The target is the (S)-ureidoglycine aminohydrolase cupin domain-containing protein from Micrococcaceae.

Target sequence: MSTVLHASSLHWAEPVPVDPERIIRGAPATSTHVLFADGKTELGLWRATPGEFTTVHQGYEEFISVIEGEGELIHDDGSRITLNAGTVLILENGWRGRWSIASTLVKSYTTIRA

Starting binder sequence: GLTRAEARARQEQAVAVKDQVRAALAAGRAGSPALRRQVRGAIDSMRVVEREINNPAYRSYARYLIEVLEELLEQM

Predicted structure:
Amino acid sequence: MSTVLHASSLHWAEPVPVDPERIIRGAPATSTHVLFADGKTELGLWRATPGEFTTVHQGYEEFISVIEGEGELIHDDGSRITLNAGTVLILENGWRGRWSIASTLVKSYTTIRA
Amino acid sequence: GLTRAEARARQEQAVAVKDQVRAALAAGRAGSPALRRQVRGAIDSMRVVEREINNPAYRSYARYLIEVLEELLEQM
């Protein structure tokens, strides 16, 4: 049996505003659609509207494929990763930085507990 | 008006109550009168934030927390 969806056809849940304590700029909001989770591994899709907000990756590794949208991931050391459709990256356990979303961004993701 | 520090403190308390209620429900425990009072208090506190904060992000998050807490209260 297989699970199939097209990201552009997904009915997203009502977006959750980013915690104001994490916001650097704008009023970003996120939606998550989990496809699989077993306590160690989670697979899903995530959507974020424009804005800039902090994030901390603690206790897991994350594989990311950007499907739509534009922005940057900015590591705490100042290095930047450009995000657009087709960008694929791994964020390792312990990564700290921020999302800077220029146009609504959709990613598929897999997280694996470290 | 309400300061950002005051809104943050109220938000942190409301989030703690939300997490406590979710944990209790996941464990199959019925909501106690004391916990119900805390949920109602958190809702009231977030209504103050929504009404009085001059910051759109805090206002939006307060509205979101009120909705979540009201849904949880119905499950208790």

All structures and binding outcomes described here are computed, not measured, and would need to be confirmed by experiment.

## Variant 1: positions 12 and 60

The binder substitutions E12->R + S60->R are predicted to stabilize the complex relative to the starting design. In helix 1, E12 has no persistent partner, whereas R12 forms a salt bridge with target E21. In helix 3, the longer R60 keeps serine's contact with target P17 and also reaches A27, while binder Y58 loses its hydrogen bond to target E21. Charge pairing and added reach may both help, but their effects are not separated. This variant becomes the running best.

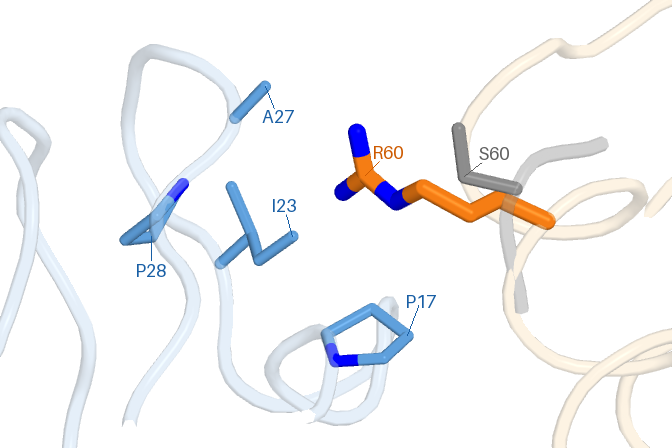
S60->R is shown near target P17, I23, A27 and P28, with the old side chain gray, the new one orange and target residues blue. These views use one predicted model apiece and draw its polar contacts as dashes; the text follows the consensus of the predictions, so the two can differ.

## Variant 2: position 57

With A57->D, the design ranks far lower than the running best. The alanine, in binder helix 3, rests against target P20, and the aspartate variant cannot be placed reliably on the target. A likely reason is the cost of putting a charged carboxylate against a nonpolar proline ring.

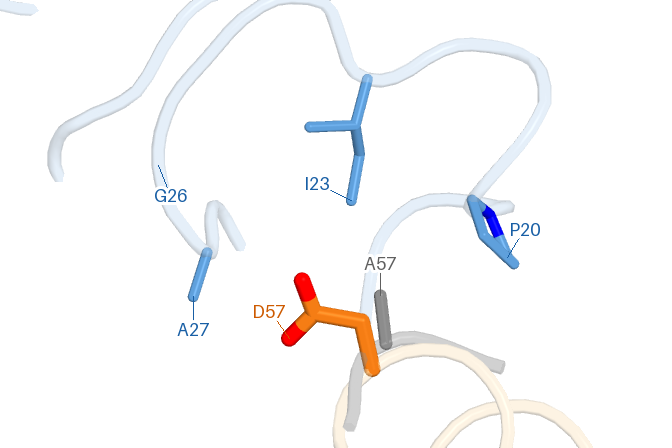
A57->D is overlaid on the earlier pose near target P20, I23, G26 and A27.

## Variant 3: positions 12 and 61

R12->K + Y61->Q makes the design much less likely to bind, by the model. In the running best, R12 pairs with target E21, and Y61 in helix 3 lies across target P17, V18, D19 and P20. The variant has no dependable bound structure. Because lysine preserves the positive charge, loss of the broad aromatic surface is the more plausible cause, although neither substitution is tested alone.

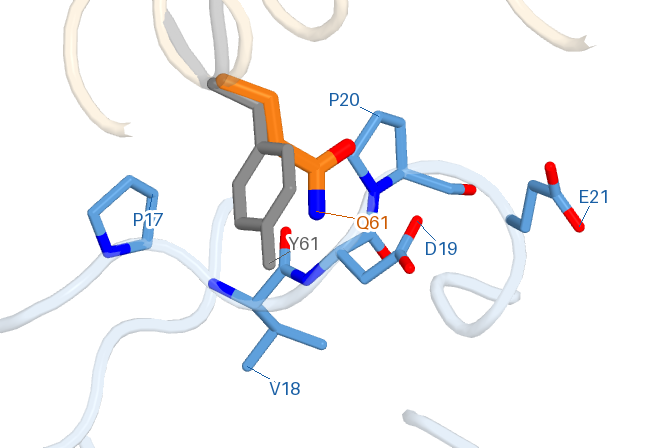
Y61->Q is superimposed on the earlier pose beside target residues P17 to E21.

## Variant 4: positions 8 and 57

R8->T + A57->K is expected to reduce affinity. In helix 1, T8 keeps the contact that R8 makes with target E21 and adds a hydrogen bond to it. K57 lies against target I23 instead of P20, and binder Q11 loses its hydrogen bond to target D19. That loss, or a charge near a nonpolar patch, may outweigh the new bond.

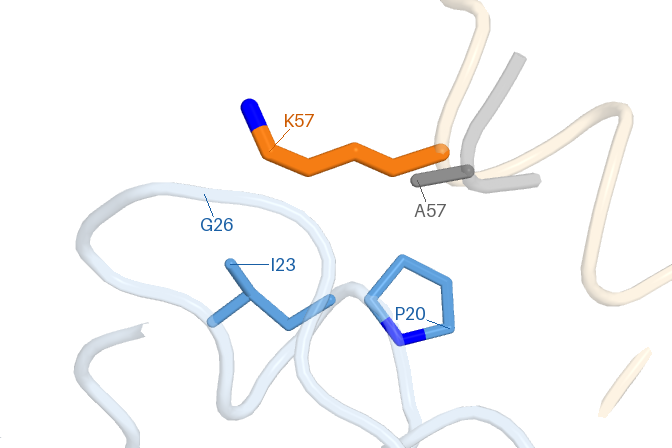
A57->K appears with target P20, I23 and G26.

## Variant 5: positions 11, 57, 58 and 64

The combination Q11->N + A57->V + Y58->F + Y64->Q is predicted to destabilize the complex severely. In the running best, Q11 hydrogen-bonds to target D19 and joins A57 and Y58 around target P20, while Y64 covers target V16 and P17. The variant's placement is too uncertain to assign new contacts. A shorter amide at 11 and a missing ring at 64 are both possible causes.

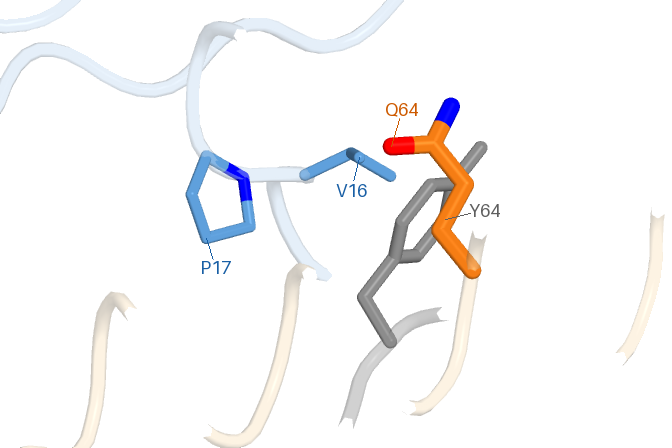
Y64->Q is shown beside target V16 and P17.

## Variant 6: position 60

R60->L leaves the ranking essentially unchanged. Leucine still touches target P17 but gives up arginine's contact with A27. This suggests that, in this background, neither the positive charge nor the extra reach is essential. The running best retains R60.

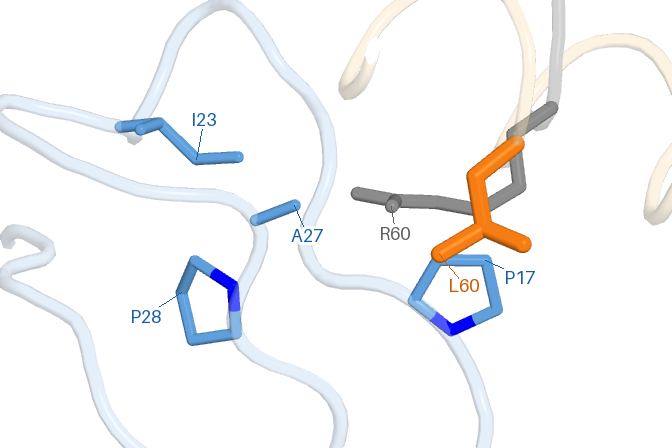
R60->L is drawn with target P17, I23, A27 and P28.

## Variant 7: positions 55, 57, 58 and 67

N55->D + A57->L + Y58->W + E67->R is expected to enhance affinity. L57 extends alanine's contact with target P20 to I23 and A27, and W58 touches target E21 as well as P20. Further along helix 3, R67 forms a salt bridge with target E14, where E67 has no lasting contact. Binder loop residue 55 has no steady partner in either form. Elsewhere, binder R8 gains a salt bridge with target D19, and R12 loses its bridge to target E21.

Wider nonpolar packing and the new charge pairs are reasonable explanations, but no single substitution can be credited. All four are carried into the new running best.

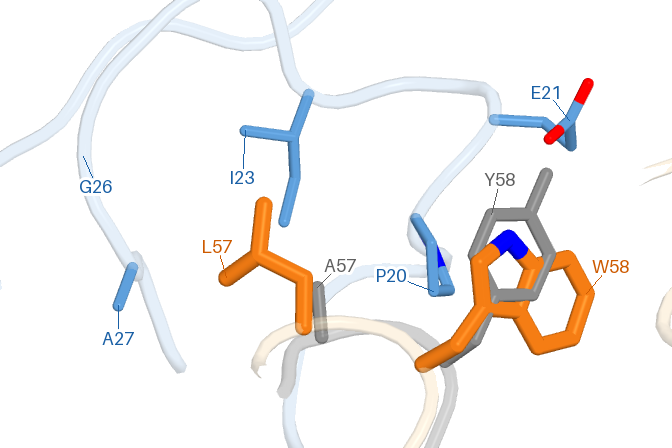
A57->L + Y58->W is shown among target P20, E21, I23, G26 and A27.

## Variant 8: positions 57 and 64

The variant carrying L57->A + Y64->R ranks far lower. It removes the leucine that meets target P20, I23 and A27 and the ring that covers target V16 and P17, and no reliable binding mode emerges. Alanine at 57 is compatible with a defined complex in earlier designs, so suspicion falls more heavily on position 64.

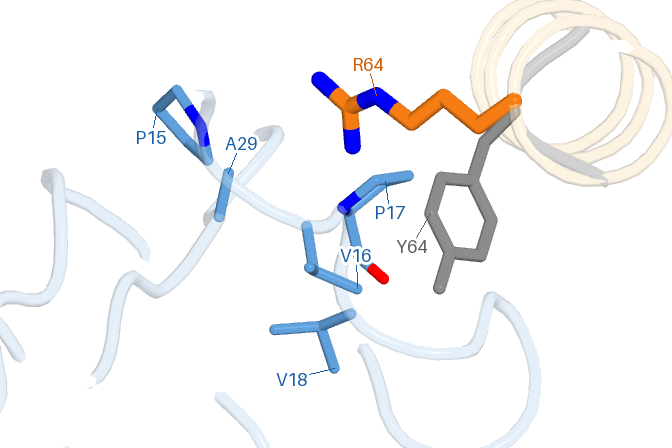
Y64->R is laid onto the earlier pose near target P15, V16, P17, V18 and A29.

## Variant 9: positions 21 and 58

By the model, V21->A + W58->D is much less likely to bind. Binder V21, in helix 1, makes no consistent target contact, whereas W58 lies against target P20 and E21. The variant's bound geometry is unresolved. Aspartate plausibly sacrifices ring packing and repels target E21, although an effect of A21 on the binder's own fold cannot be excluded.

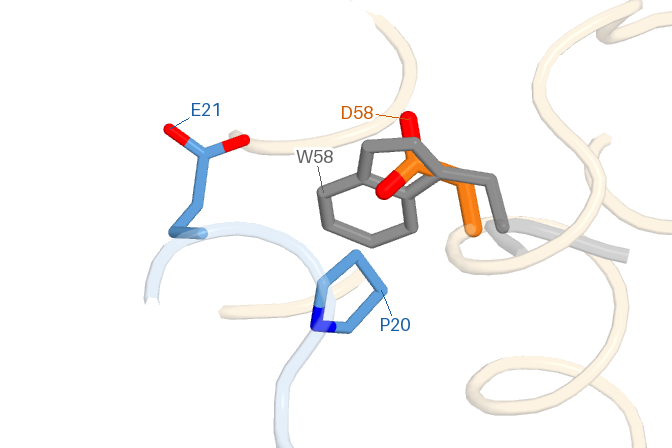
W58->D is overlaid on the earlier pose beside target P20 and E21.

## Variant 10: position 64

On its own, Y64->R is predicted to destabilize the complex strongly. Without the tyrosine against target V16 and P17, the model finds no convincing arrangement of the two proteins. These nonpolar residues probably suit a flat ring better than a flexible, charged chain. This substitution alone could account for the outcome of variant 8.

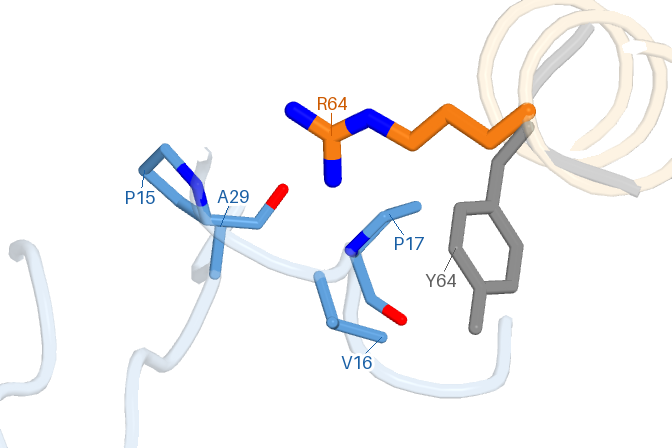
Y64->R is superimposed on the earlier pose with target P15, V16, P17 and A29.

## Variant 11: positions 57, 60, 64 and 67

A large reduction in affinity is expected for L57->I + R60->L + Y64->R + R67->I. Besides altering the packing at 57 and 64, it removes the R60 side chain, which in the running best hydrogen-bonds to the backbone of target A27 and P28, and the R67 charge that pairs with target E14. No trustworthy complex results. Since Y64->R is so damaging alone, little can be inferred about the other substitutions.

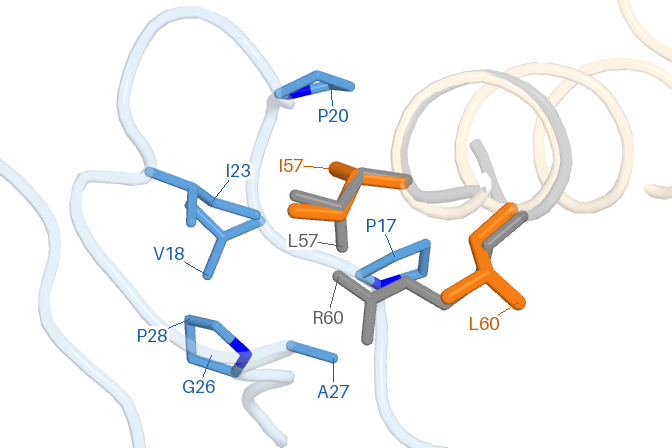
L57->I + R60->L is placed on the earlier pose near target P17, P20, I23, A27 and P28.

## Variant 12: position 67

R67->M ranks far lower than the running best. Uncharged methionine cannot reproduce the salt bridge with target E14, and the binder's position becomes uncertain. The charge pair therefore appears important in this background. Earlier designs form a modelled complex with E67, however, so the lost bridge does not fully explain the size of the drop.

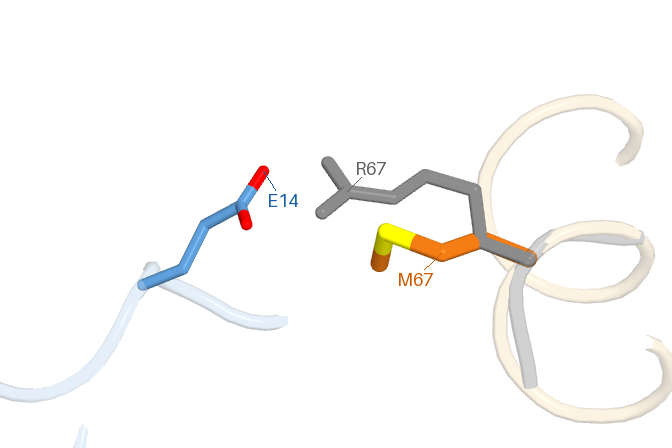
R67->M is overlaid on the earlier pose next to target E14.

## Variant 13: position 58

The reversion W58->Y makes the design more likely to bind, by the model. Tyrosine keeps the contact with target P20 but not tryptophan's contact with E21. Binder R12 regains its salt bridge with target E21, while R8 loses its bridge to target D19. The smaller ring may leave E21 more accessible to R12, and the gain in variant 7 probably arises despite the tryptophan. This variant becomes the running best.

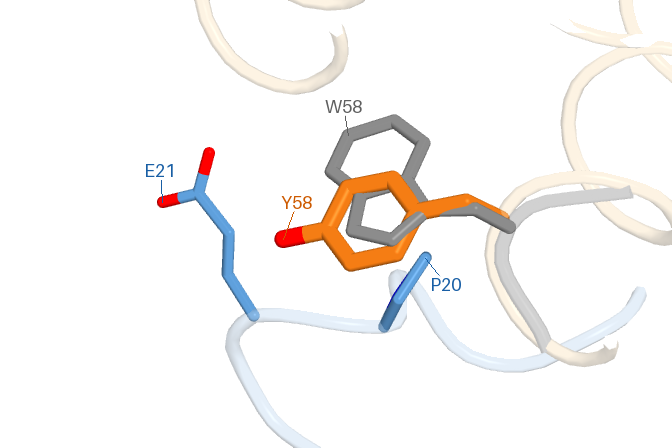
W58->Y is shown with target P20 and E21.

## Variant 14: positions 11 and 57

Q11->L + L57->A is expected to reduce affinity sharply. L11 still touches target P20 but cannot make glutamine's hydrogen bond to D19. A57 meets target P20 in place of leucine's partners, I23 and A27. Binder R60 also loses its packing against target A27 and its hydrogen bond to the P28 backbone. Polar and nonpolar losses coincide, so the decline cannot be assigned to either substitution.

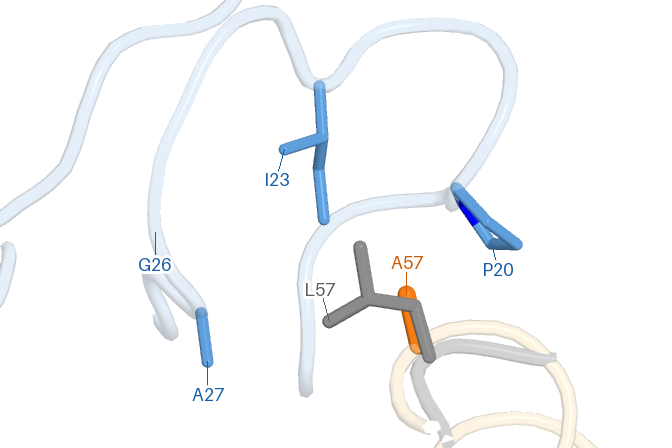
L57->A appears near target P20, I23, G26 and A27.

## Variant 15: position 58

Y58->K is predicted to destabilize the complex. Both side chains rest against target P20, so the contacts alone do not explain the difference. A rigid aromatic face may fit the proline better than a mobile lysine chain does. The running best keeps Y58.

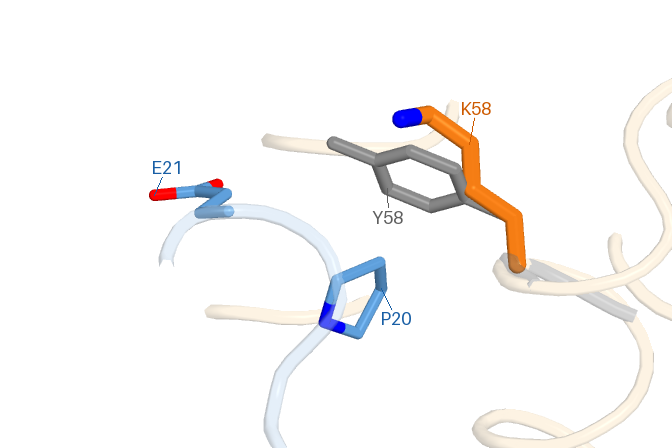
Y58->K is drawn beside target P20 and E21.

## Variant 16: positions 8, 11, 57 and 58

With R8->Y + Q11->N + L57->F + Y58->V, the design ranks far lower. The substitutions remove a charge paired with target E21, shorten the amide bonded to target D19, and reshape the side chains facing target I23, A27 and P20. The model gives no credible bound structure, and any of these changes could contribute.

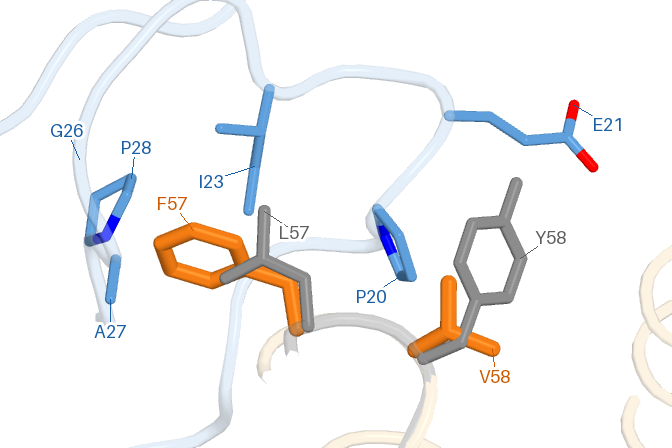
L57->F + Y58->V is laid onto the earlier pose near target P20, E21, I23 and A27.

## Final design and target preferences

Variant 13 is the best design overall. It ranks far higher than the starting design, and its interface is predicted with confidence. Relative to the start, it carries E12->R + N55->D + A57->L + S60->R + E67->R.

Final binder sequence: GLTRAEARARQRQAVAVKDQVRAALAAGRAGSPALRRQVRGAIDSMRVVEREINDPLYRRYARYLIRVLEELLEQM

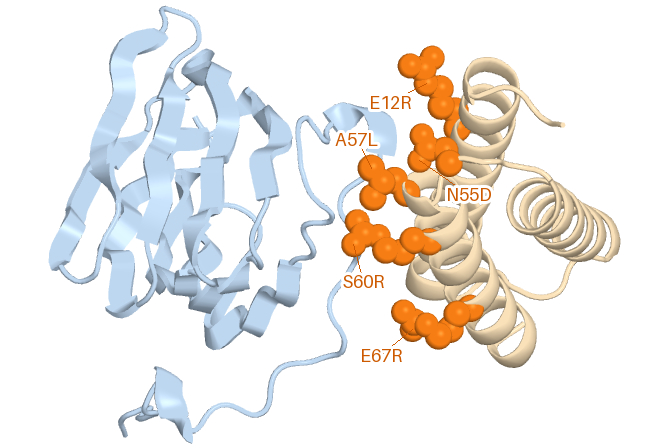
The final complex is shown with the target pale blue, the binder pale orange and side chains that differ from the start as orange spheres.

The predictions favor a binder whose helix 3 covers the target's proline-rich surface with aromatic and nonpolar side chains. Binder Y64 lies on target V16 and P17, Y61 spans P17 to P20, and Y58 meets P20, where tyrosine outranks both tryptophan and lysine. Binder L57 reaches target I23 and A27, although support for L57 and Y61 comes only from combined substitutions. Position 60 appears more tolerant: arginine hydrogen-bonds to the target backbone, but leucine performs similarly in an earlier background.

Around this core, the predictions favor partners for the target's acidic residues: arginines at binder positions 8 and 12 for E21, glutamine at 11 for D19, and arginine at 67 for E14. Of these, only position 67 is tested alone. The changes to avoid in the binder, by the model, are charged side chains at 57, 58 or 64, loss of the rings at 58, 61 or 64, and removal of the positive charge at 67.